# Minibinder designs against archaeal ribosomal protein uL13

The target was the large ribosomal subunit protein uL13 from Archaea.

Target sequence: MKVYDASEMILGRLASHVAKDALLGEDVVVVNCDAAIISGTRRLLFVNQKRRREKRGYPLAGVRIHRSADRFVRRAVRGMLPWTKTRGRESFKRVMCHIGVPKEFEGKDMIKVQSAHMEKLPNSKYVTIAQLMKDLGGKE

Starting binder sequence: SEKELERYLKEFAESSGEKGRILERIAFIFWYIEDISIALEENKNDKEAYEVLKEMYEYNEERLKRAKKELKKAQ

A model of the two together, with the target as the first chain:
Amino acid sequence: MKVYDASEMILGRLASHVAKDALLGEDVVVVNCDAAIISGTRRLLFVNQKRRREKRGYPLAGVRIHRSADRFVRRAVRGMLPWTKTRGRESFKRVMCHIGVPKEFEGKDMIKVQSAHMEKLPNSKYVTIAQLMKDLGGKE
Amino acid sequence: SEKELERYLKEFAESSGEKGRILERIAFIFWYIEDISIALEENKNDKEAYEVLKEMYEYNEERLKRAKKELKKAQ
Repeated sequence: MKVYDASEMILGRLASHVAKDALLGEDVVVVNCDAAIISGTRRLLFVNQKRRREKRGYPLAGVRIHRSADRFVRRAVRGMLPWTKTRGRESFKRVMCHIGVPKEFEGKDMIKVQSAHMEKLPNSKYVTIAQLMKDLGGKE
Repeated sequence: SEKELERYLKEFAESSGEKGRILERIAFIFWYIEDISIALEENKNDKEAYEVLKEMYEYNEERLKRAKKELKKAQ
């Protein structure tokens, strides 16, 4: 089992590591999902999704805006997995995401992915997932 | 390319229905490929990790090709 600390981590880069480990057969836990980082460019997609939904009243839409940070992060991992294959779908069952740090994981050694750290961004135009959820009218 | 993705994002903001859904999917796939590519380079000396990341990459490359074909049909 591997426990990832998402605080200050770029969401997509973290998600690729989590998906890789899940495909390798590891049980993966991601904590502090609310403190993960998304760039301003990628944030724009989700703002536009919300605007389109409010404008159209999307009764037919499968367009869903995840409103909790843990589900948002878990969905990013899902998007990278080979979903048409059994391995992909079974790997996703090994991924668990949490807002903050659940009591059962307090004091455990946690992985911080250095290559995913927000310092790797070319500029300071980014937000936390918690802030994105607030902007979208959702939970942290 | 970054310019190509920016065009898809702008077009997504102006689109609705099936075309909008396809453009949204294309944008996500571009980001998945970008993020997986970074992980591939980082793990090029770890055979097991590299093979798994390559599977993820190739799956998403094929998804992108199909989504672009769907976009042409929806235009």

All structures and binding outcomes were computed rather than measured.

## E to Y at position 34, D to N at 35, E to Q at 42, A to E at 49

With these binder changes, the target was predicted to find an equally tight partner, and the starting design remained the parent sequence. In binder helix 2, Y34 and N35 gave up salt bridges to target R42, and Q42 lost hydrogen bonds to target H17 and S115. New salt bridges may have compensated, including one from E49 in helix 3 to target K20.

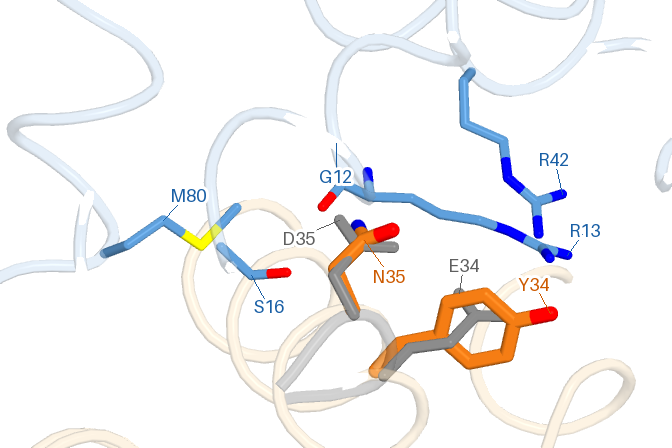
Binder changes D to N at position 35 and E to Y at 34 near target R13, R42 and M80, with old side chains gray, new ones orange and target residues blue. Each close-up shows one of several predicted models, with close polar atoms joined by dashes; the description keeps to bonds found in a majority of the models.

## V to Y at position 52, N to V at 60

Predicted affinity fell far below that of the parent sequence. In helix 3, V52 had rested against target K20, L23 and L24, whereas the larger tyrosine left K20 and reached target R87. V60, lacking a polar side chain, lost the hydrogen bond to the target M80 backbone. Either change could have been responsible.

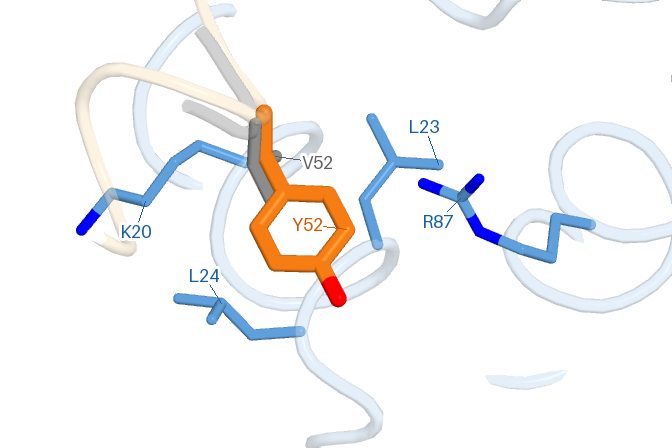
V to Y at binder position 52, with target K20, L23, L24 and R87.

## A to T at position 13, F to L at 28, V to F at 52, Y to Q at 59

These changes hurt predicted binding severely. The binder shifted, T13 lost a backbone hydrogen bond to target R51, L28 left target L45, and Q59 kept only P82 of the target's 81–84 loop. Like tyrosine, F52 traded target K20 for R87, suggesting that aromatic rings fitted poorly there.

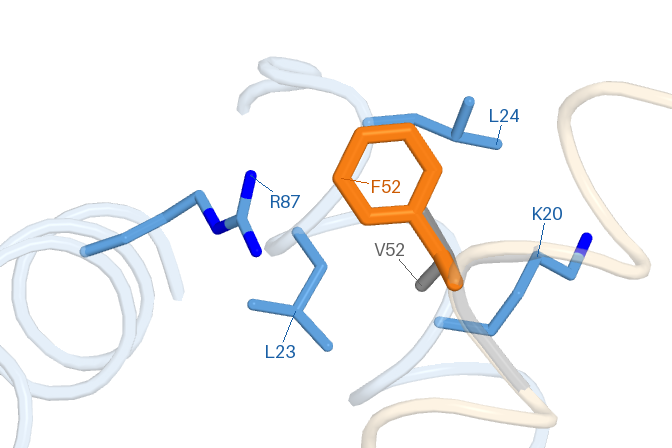
V to F at binder position 52, with target K20, L23, L24 and R87.

## F to Q at position 28, D to E at 35

The model indicated an interface of similar strength. In helix 2, Q28 kept contact with target L45 but not F46. The longer E35 still lay against target G12, R13 and M80, and a hydrogen bond to the R13 backbone may have offset its lost salt bridge to target R42.

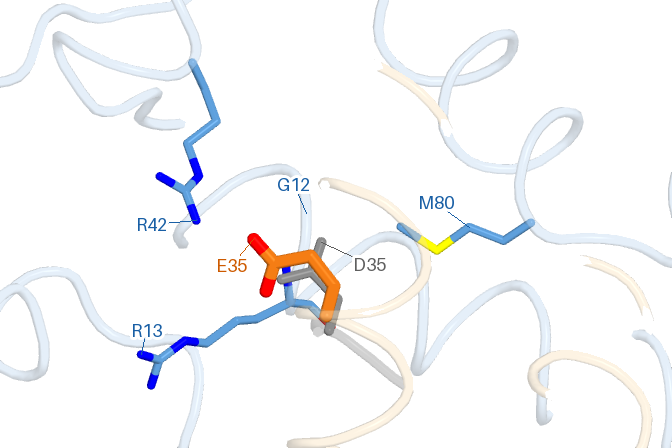
D to E at binder position 35, with target G12, R13, R42 and M80.

## G to N at position 20, W to D at 31

With this pair, the binder was expected to hold the target about as tightly as before. N20, early in helix 2, added a hydrogen bond to target R52. D31 replaced tryptophan's packing against target R42 and L45 with a salt bridge to R42, while binder E34 lost its own, plausibly an even exchange.

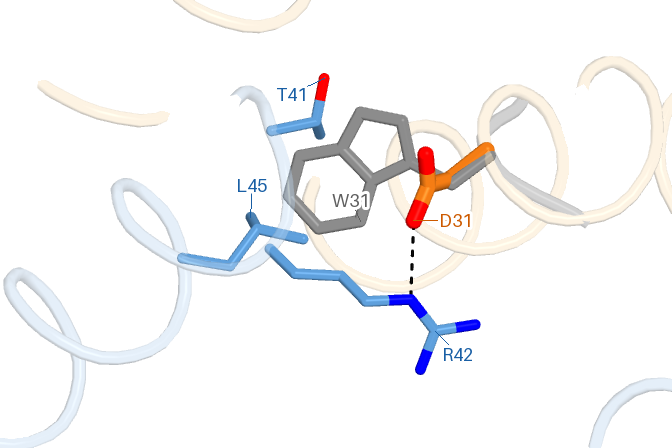
W to D at binder position 31, with target T41, R42 and L45.

## E to Y at position 34, D to T at 35

Predicted affinity stayed near that of the parent sequence. Y34 lay against target R42, and T35 preserved contact with target G12, R13 and M80. Both salt bridges to R42 disappeared, but binder E2 formed another, so these two acids appeared dispensable.

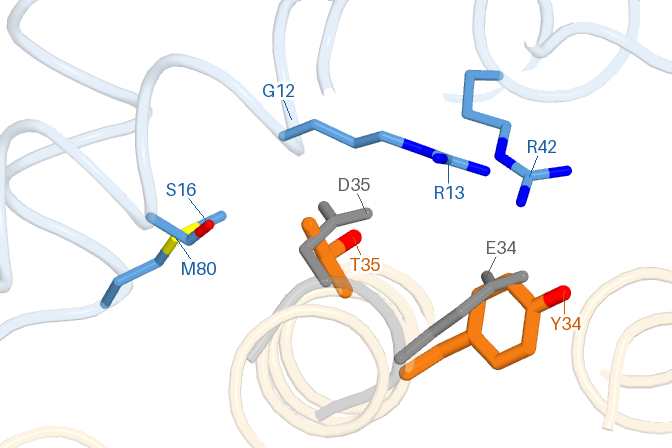
D to T at binder position 35 and E to Y at 34, with target G12, R13, R42 and M80.

## E to K at position 42, N to H at 60

These changes helped predicted binding, and the design became the parent sequence. In helix 3, H60 formed hydrogen bonds to the backbone of both target G79 and M80, where asparagine had reached only M80. K42 lost the bonds to target H17 and S115, while binder helix 1 gained contacts with target T41 and R42. Histidine was a plausible contributor, but its effect was not isolated.

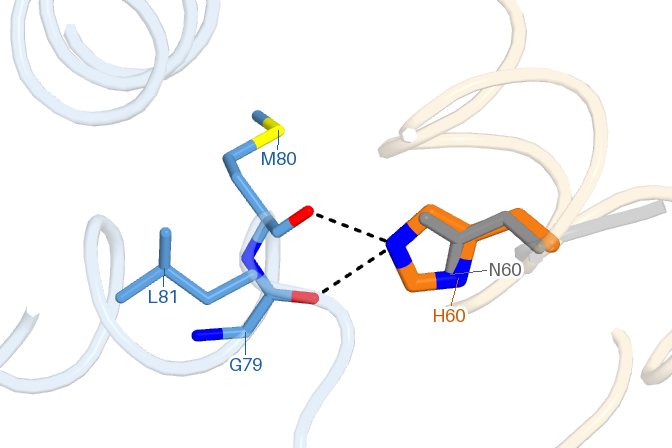
N to H at binder position 60, with target G79, M80 and L81.

## E to N at position 6, F to Q at 28, E to R at 48, H to N at 60

The modelled interface was about as strong as before. N60 gave up the bond to target G79, and Q28 retained only target F46 from phenylalanine's contacts. These losses may have been balanced by N6 in helix 1 bonding to target R42 and R48 in helix 3 reaching target L24.

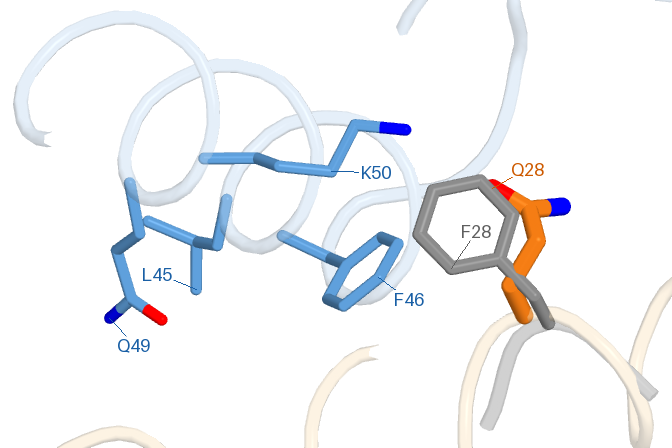
F to Q at binder position 28, with target L45, F46, Q49 and K50.

## S to T at position 16, G to S at 20, A to D at 49, H to F at 60

With these changes, the target was predicted to find a far looser partner. F60 touched target M80 but could not reproduce histidine's backbone hydrogen bonds, a likely cost, as with valine. D49 paired with target K20 near the like-charged target D21, much as the tolerated glutamate had. S20 bonded to target R52, and loop residue T16 made no lasting contact.

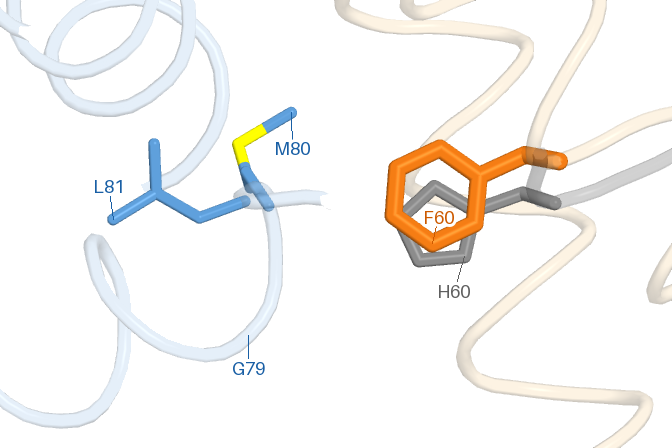
H to F at binder position 60, with target G79, M80 and L81.

## I to F at position 38, M to K at 56

Computed affinity dropped sharply. M56 in helix 3 had nestled among target A19, K20, L23 and M80. Lysine instead bonded to the target G79 backbone, and the binder shifted, while F38 in helix 2 spread from target R13 onto G12 and M80. A charge probably suited methionine's largely nonpolar site poorly, although F38 may have contributed.

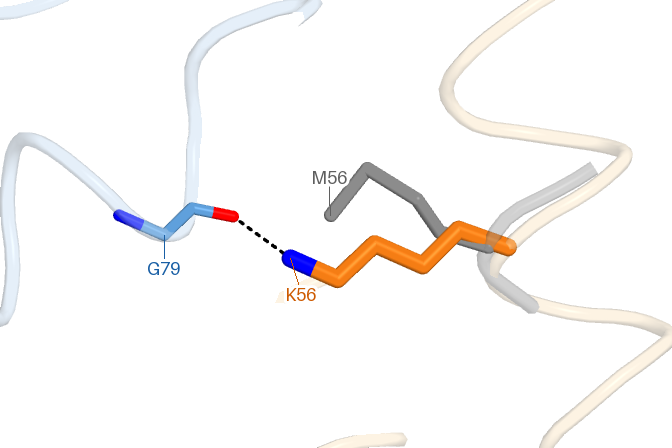
M to K at binder position 56 near target G79, with the old binder laid onto the new pose.

## L to I at position 9, F to Y at 12, F to Q at 28, F to L at 30

These changes made little difference to predicted binding. In helix 1, I9 added contact with target L44, and Y12 kept phenylalanine's contacts while adding target L45 and a backbone hydrogen bond to target R52. This may have offset Q28 only grazing the target. Position 30 made no consistent contact with either side chain.

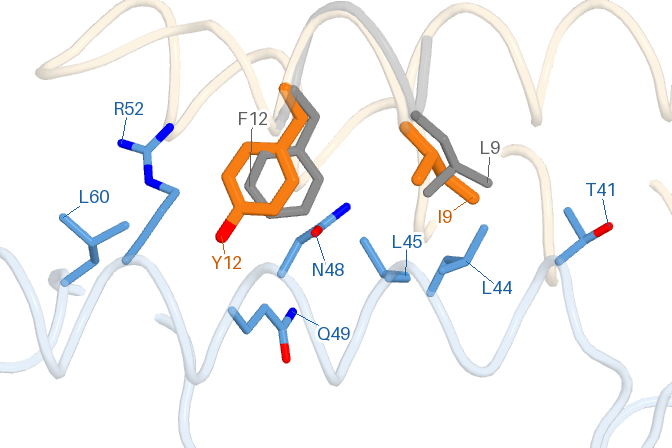
F to Y at binder position 12 and L to I at 9, with target L44, L45, N48, Q49 and R52.

## A to Q at position 13, E to R at 24, W to F at 31, H to Q at 60

The model left interface strength essentially intact. R24 in helix 2 exchanged salt bridges to target R52 and R53 for packing and a backbone bond at target L45. The smaller F31 still covered target R42 and L45, and Q13 remained peripheral. Q60 kept the bond to the target G79 backbone, consistent with a preference for hydrogen bond donors there.

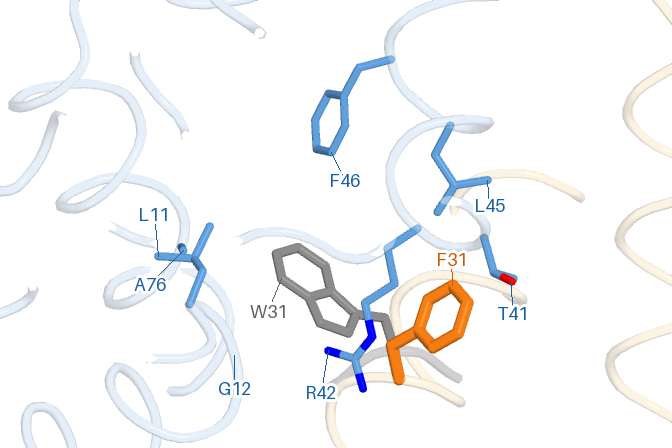
W to F at binder position 31, with target T41, R42, L45 and F46.

## F to V at position 28, Y to F at 32

This pair was expected to make the binder a looser partner. V28 lost most of phenylalanine's contact with target L45, F46 and Q49, but glutamine had done likewise without penalty. F32, also in helix 2, lacked the hydroxyl yet still met target G79 and M80. The contacts did not clearly explain the decline.

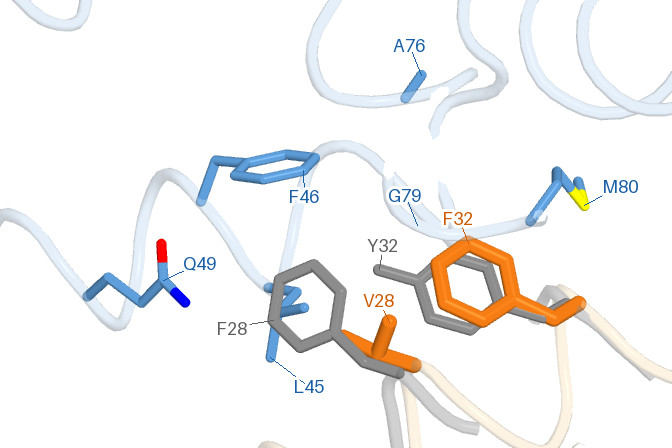
Y to F at binder position 32 and F to V at 28, with target L45, F46, Q49, G79 and M80.

## E to W at position 2, F to T at 12, G to W at 17, G to Y at 20

Predicted affinity was lower than for the parent sequence. In helix 1, W2 replaced a salt bridge to target R42 with packing, and the small T12 lost contact with target N48, Q49 and R52. Loop residue W17 and nearby Y20 both leaned on target R52, apparently without making up the loss.

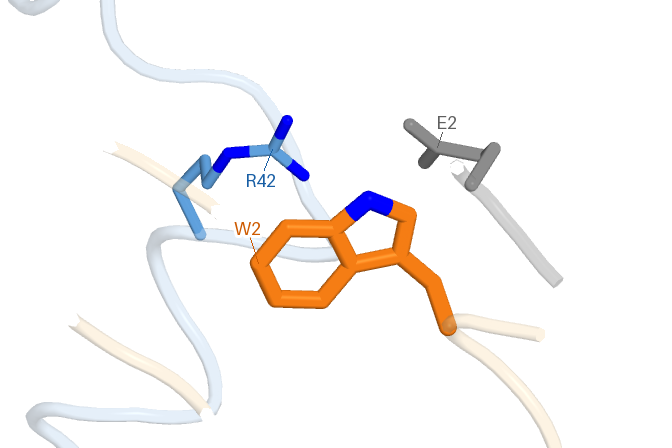
E to W at binder position 2 near target R42, with the old binder laid onto the new pose.

## E to D at position 24, Y to D at 32

These changes hurt predicted binding. The shorter D24 kept its bond to target Q49 but lost salt bridges to target R52 and R53, a loss tolerated with arginine. D32 left target G79 and placed a charge beside the nonpolar target M80, perhaps the greater cost.

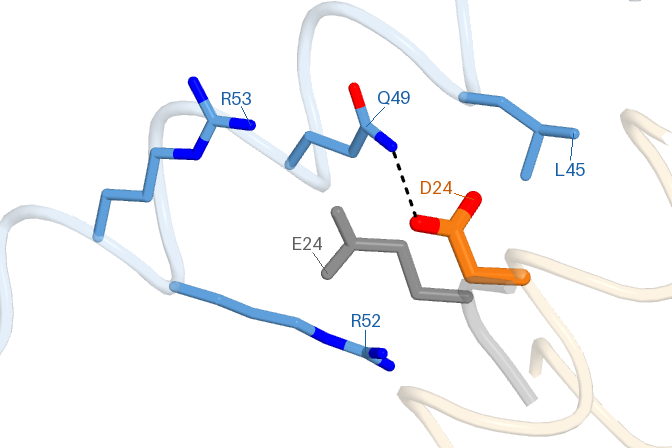
E to D at binder position 24, with target L45, Q49, R52 and R53.

## Y to F at position 32, I to W at 36

The model indicated a much weaker interface. F32 again retained target G79 and M80. In helix 2, I36 had touched only target M80, whereas tryptophan also reached target S16 and A19, and binder V52 lost contact with target K20. The bulky ring may have disturbed neighboring packing, although F32 had already appeared in a weaker design.

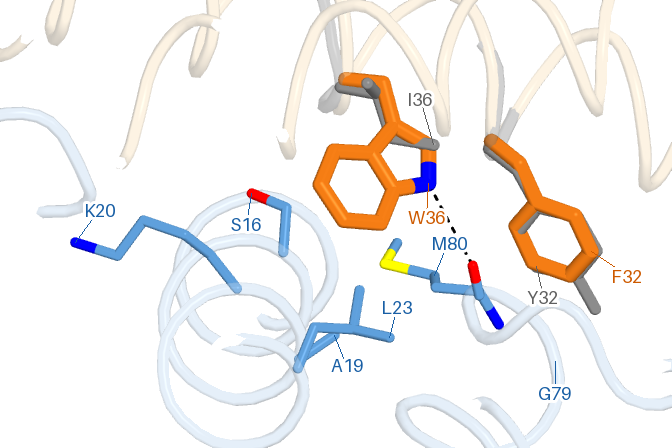
I to W at binder position 36 and Y to F at 32, with target S16, A19, K20, G79 and M80.

## E to R at position 24, F to Q at 28, W to F at 31, K to D at 42

With these changes, the target was predicted to find a tighter partner, and the design became the parent sequence. R24, Q28 and F31 gathered around target F46, as did binder L9, which left target T41 and L45. Q28 also bonded to target K50, and D42 restored the hydrogen bonds to target H17 and S115 that lysine lacked. The first three changes had each appeared in neutral designs, so the gain may have come from their combination, from D42, or from both.

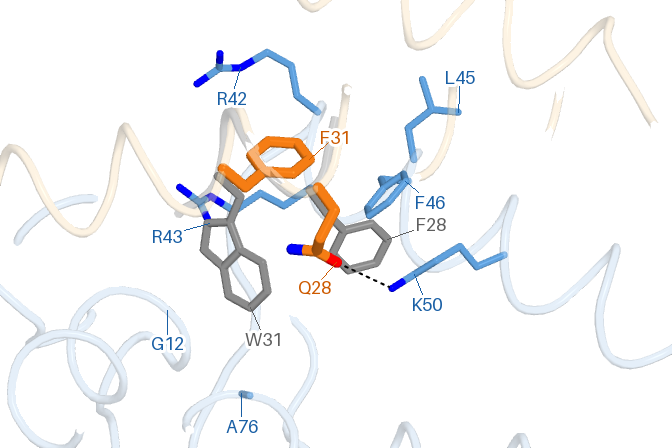
W to F at binder position 31 and F to Q at 28, with target R42, R43, F46 and K50.

## Y to N at position 32, A to G at 49

Predicted affinity was retained, and the parent sequence was kept. N32 still touched target M80 and added a hydrogen bond to the target G79 backbone, suggesting that an uncharged polar group could replace tyrosine. G49 lost most of alanine's contact with target K20 at no evident cost.

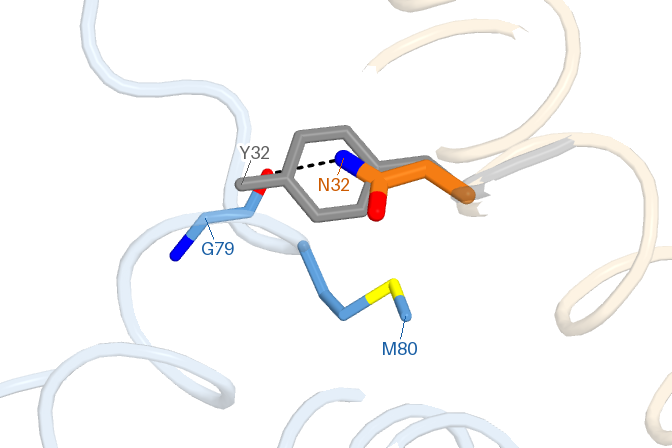
Y to N at binder position 32, with target G79 and M80.

## What the predictions favored

The best design carried R24, Q28, F31, D42 and H60. Its interface was confidently modelled, and it was predicted to bind better than the starting design.

Final binder sequence: SEKELERYLKEFAESSGEKGRILRRIAQIFFYIEDISIALEDNKNDKEAYEVLKEMYEYHEERLKRAKKELKKAQ

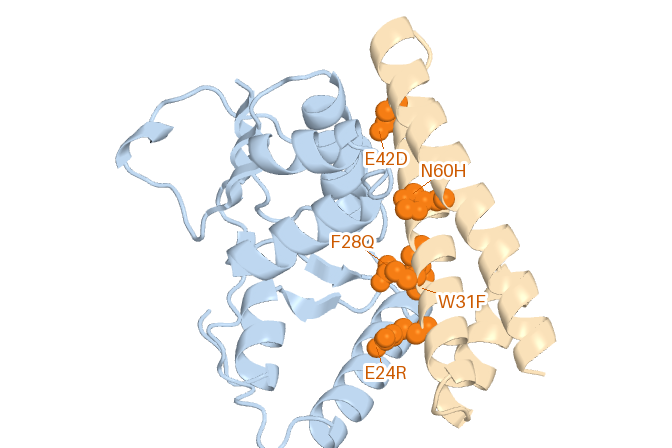
The final complex, with the target pale blue, the binder pale orange and side chains differing from the start as orange spheres.

Because changes came in groups, preferences at single positions remained inferences. In helix 3, the predictions favored compact V52 and nonpolar M56 against target K20 and L23, Y59 along the target loop at P82 to T84, and a hydrogen bond donor at position 60 facing the target G79 and M80 backbone. In helix 2, they favored modestly sized I36 and an uncharged polar group at position 32 beside target M80, with D42 bonding to target H17 and S115. Around target F46, they favored binder L9, an aromatic residue at position 12, and R24, Q28 and F31 together.

Individual salt bridges from binder positions 24, 34 and 35 appeared replaceable. The changes to avoid were those in the designs with the largest predicted losses, chiefly aromatic rings at position 52, tryptophan at 36, lysine at 56 and nonpolar side chains at 60.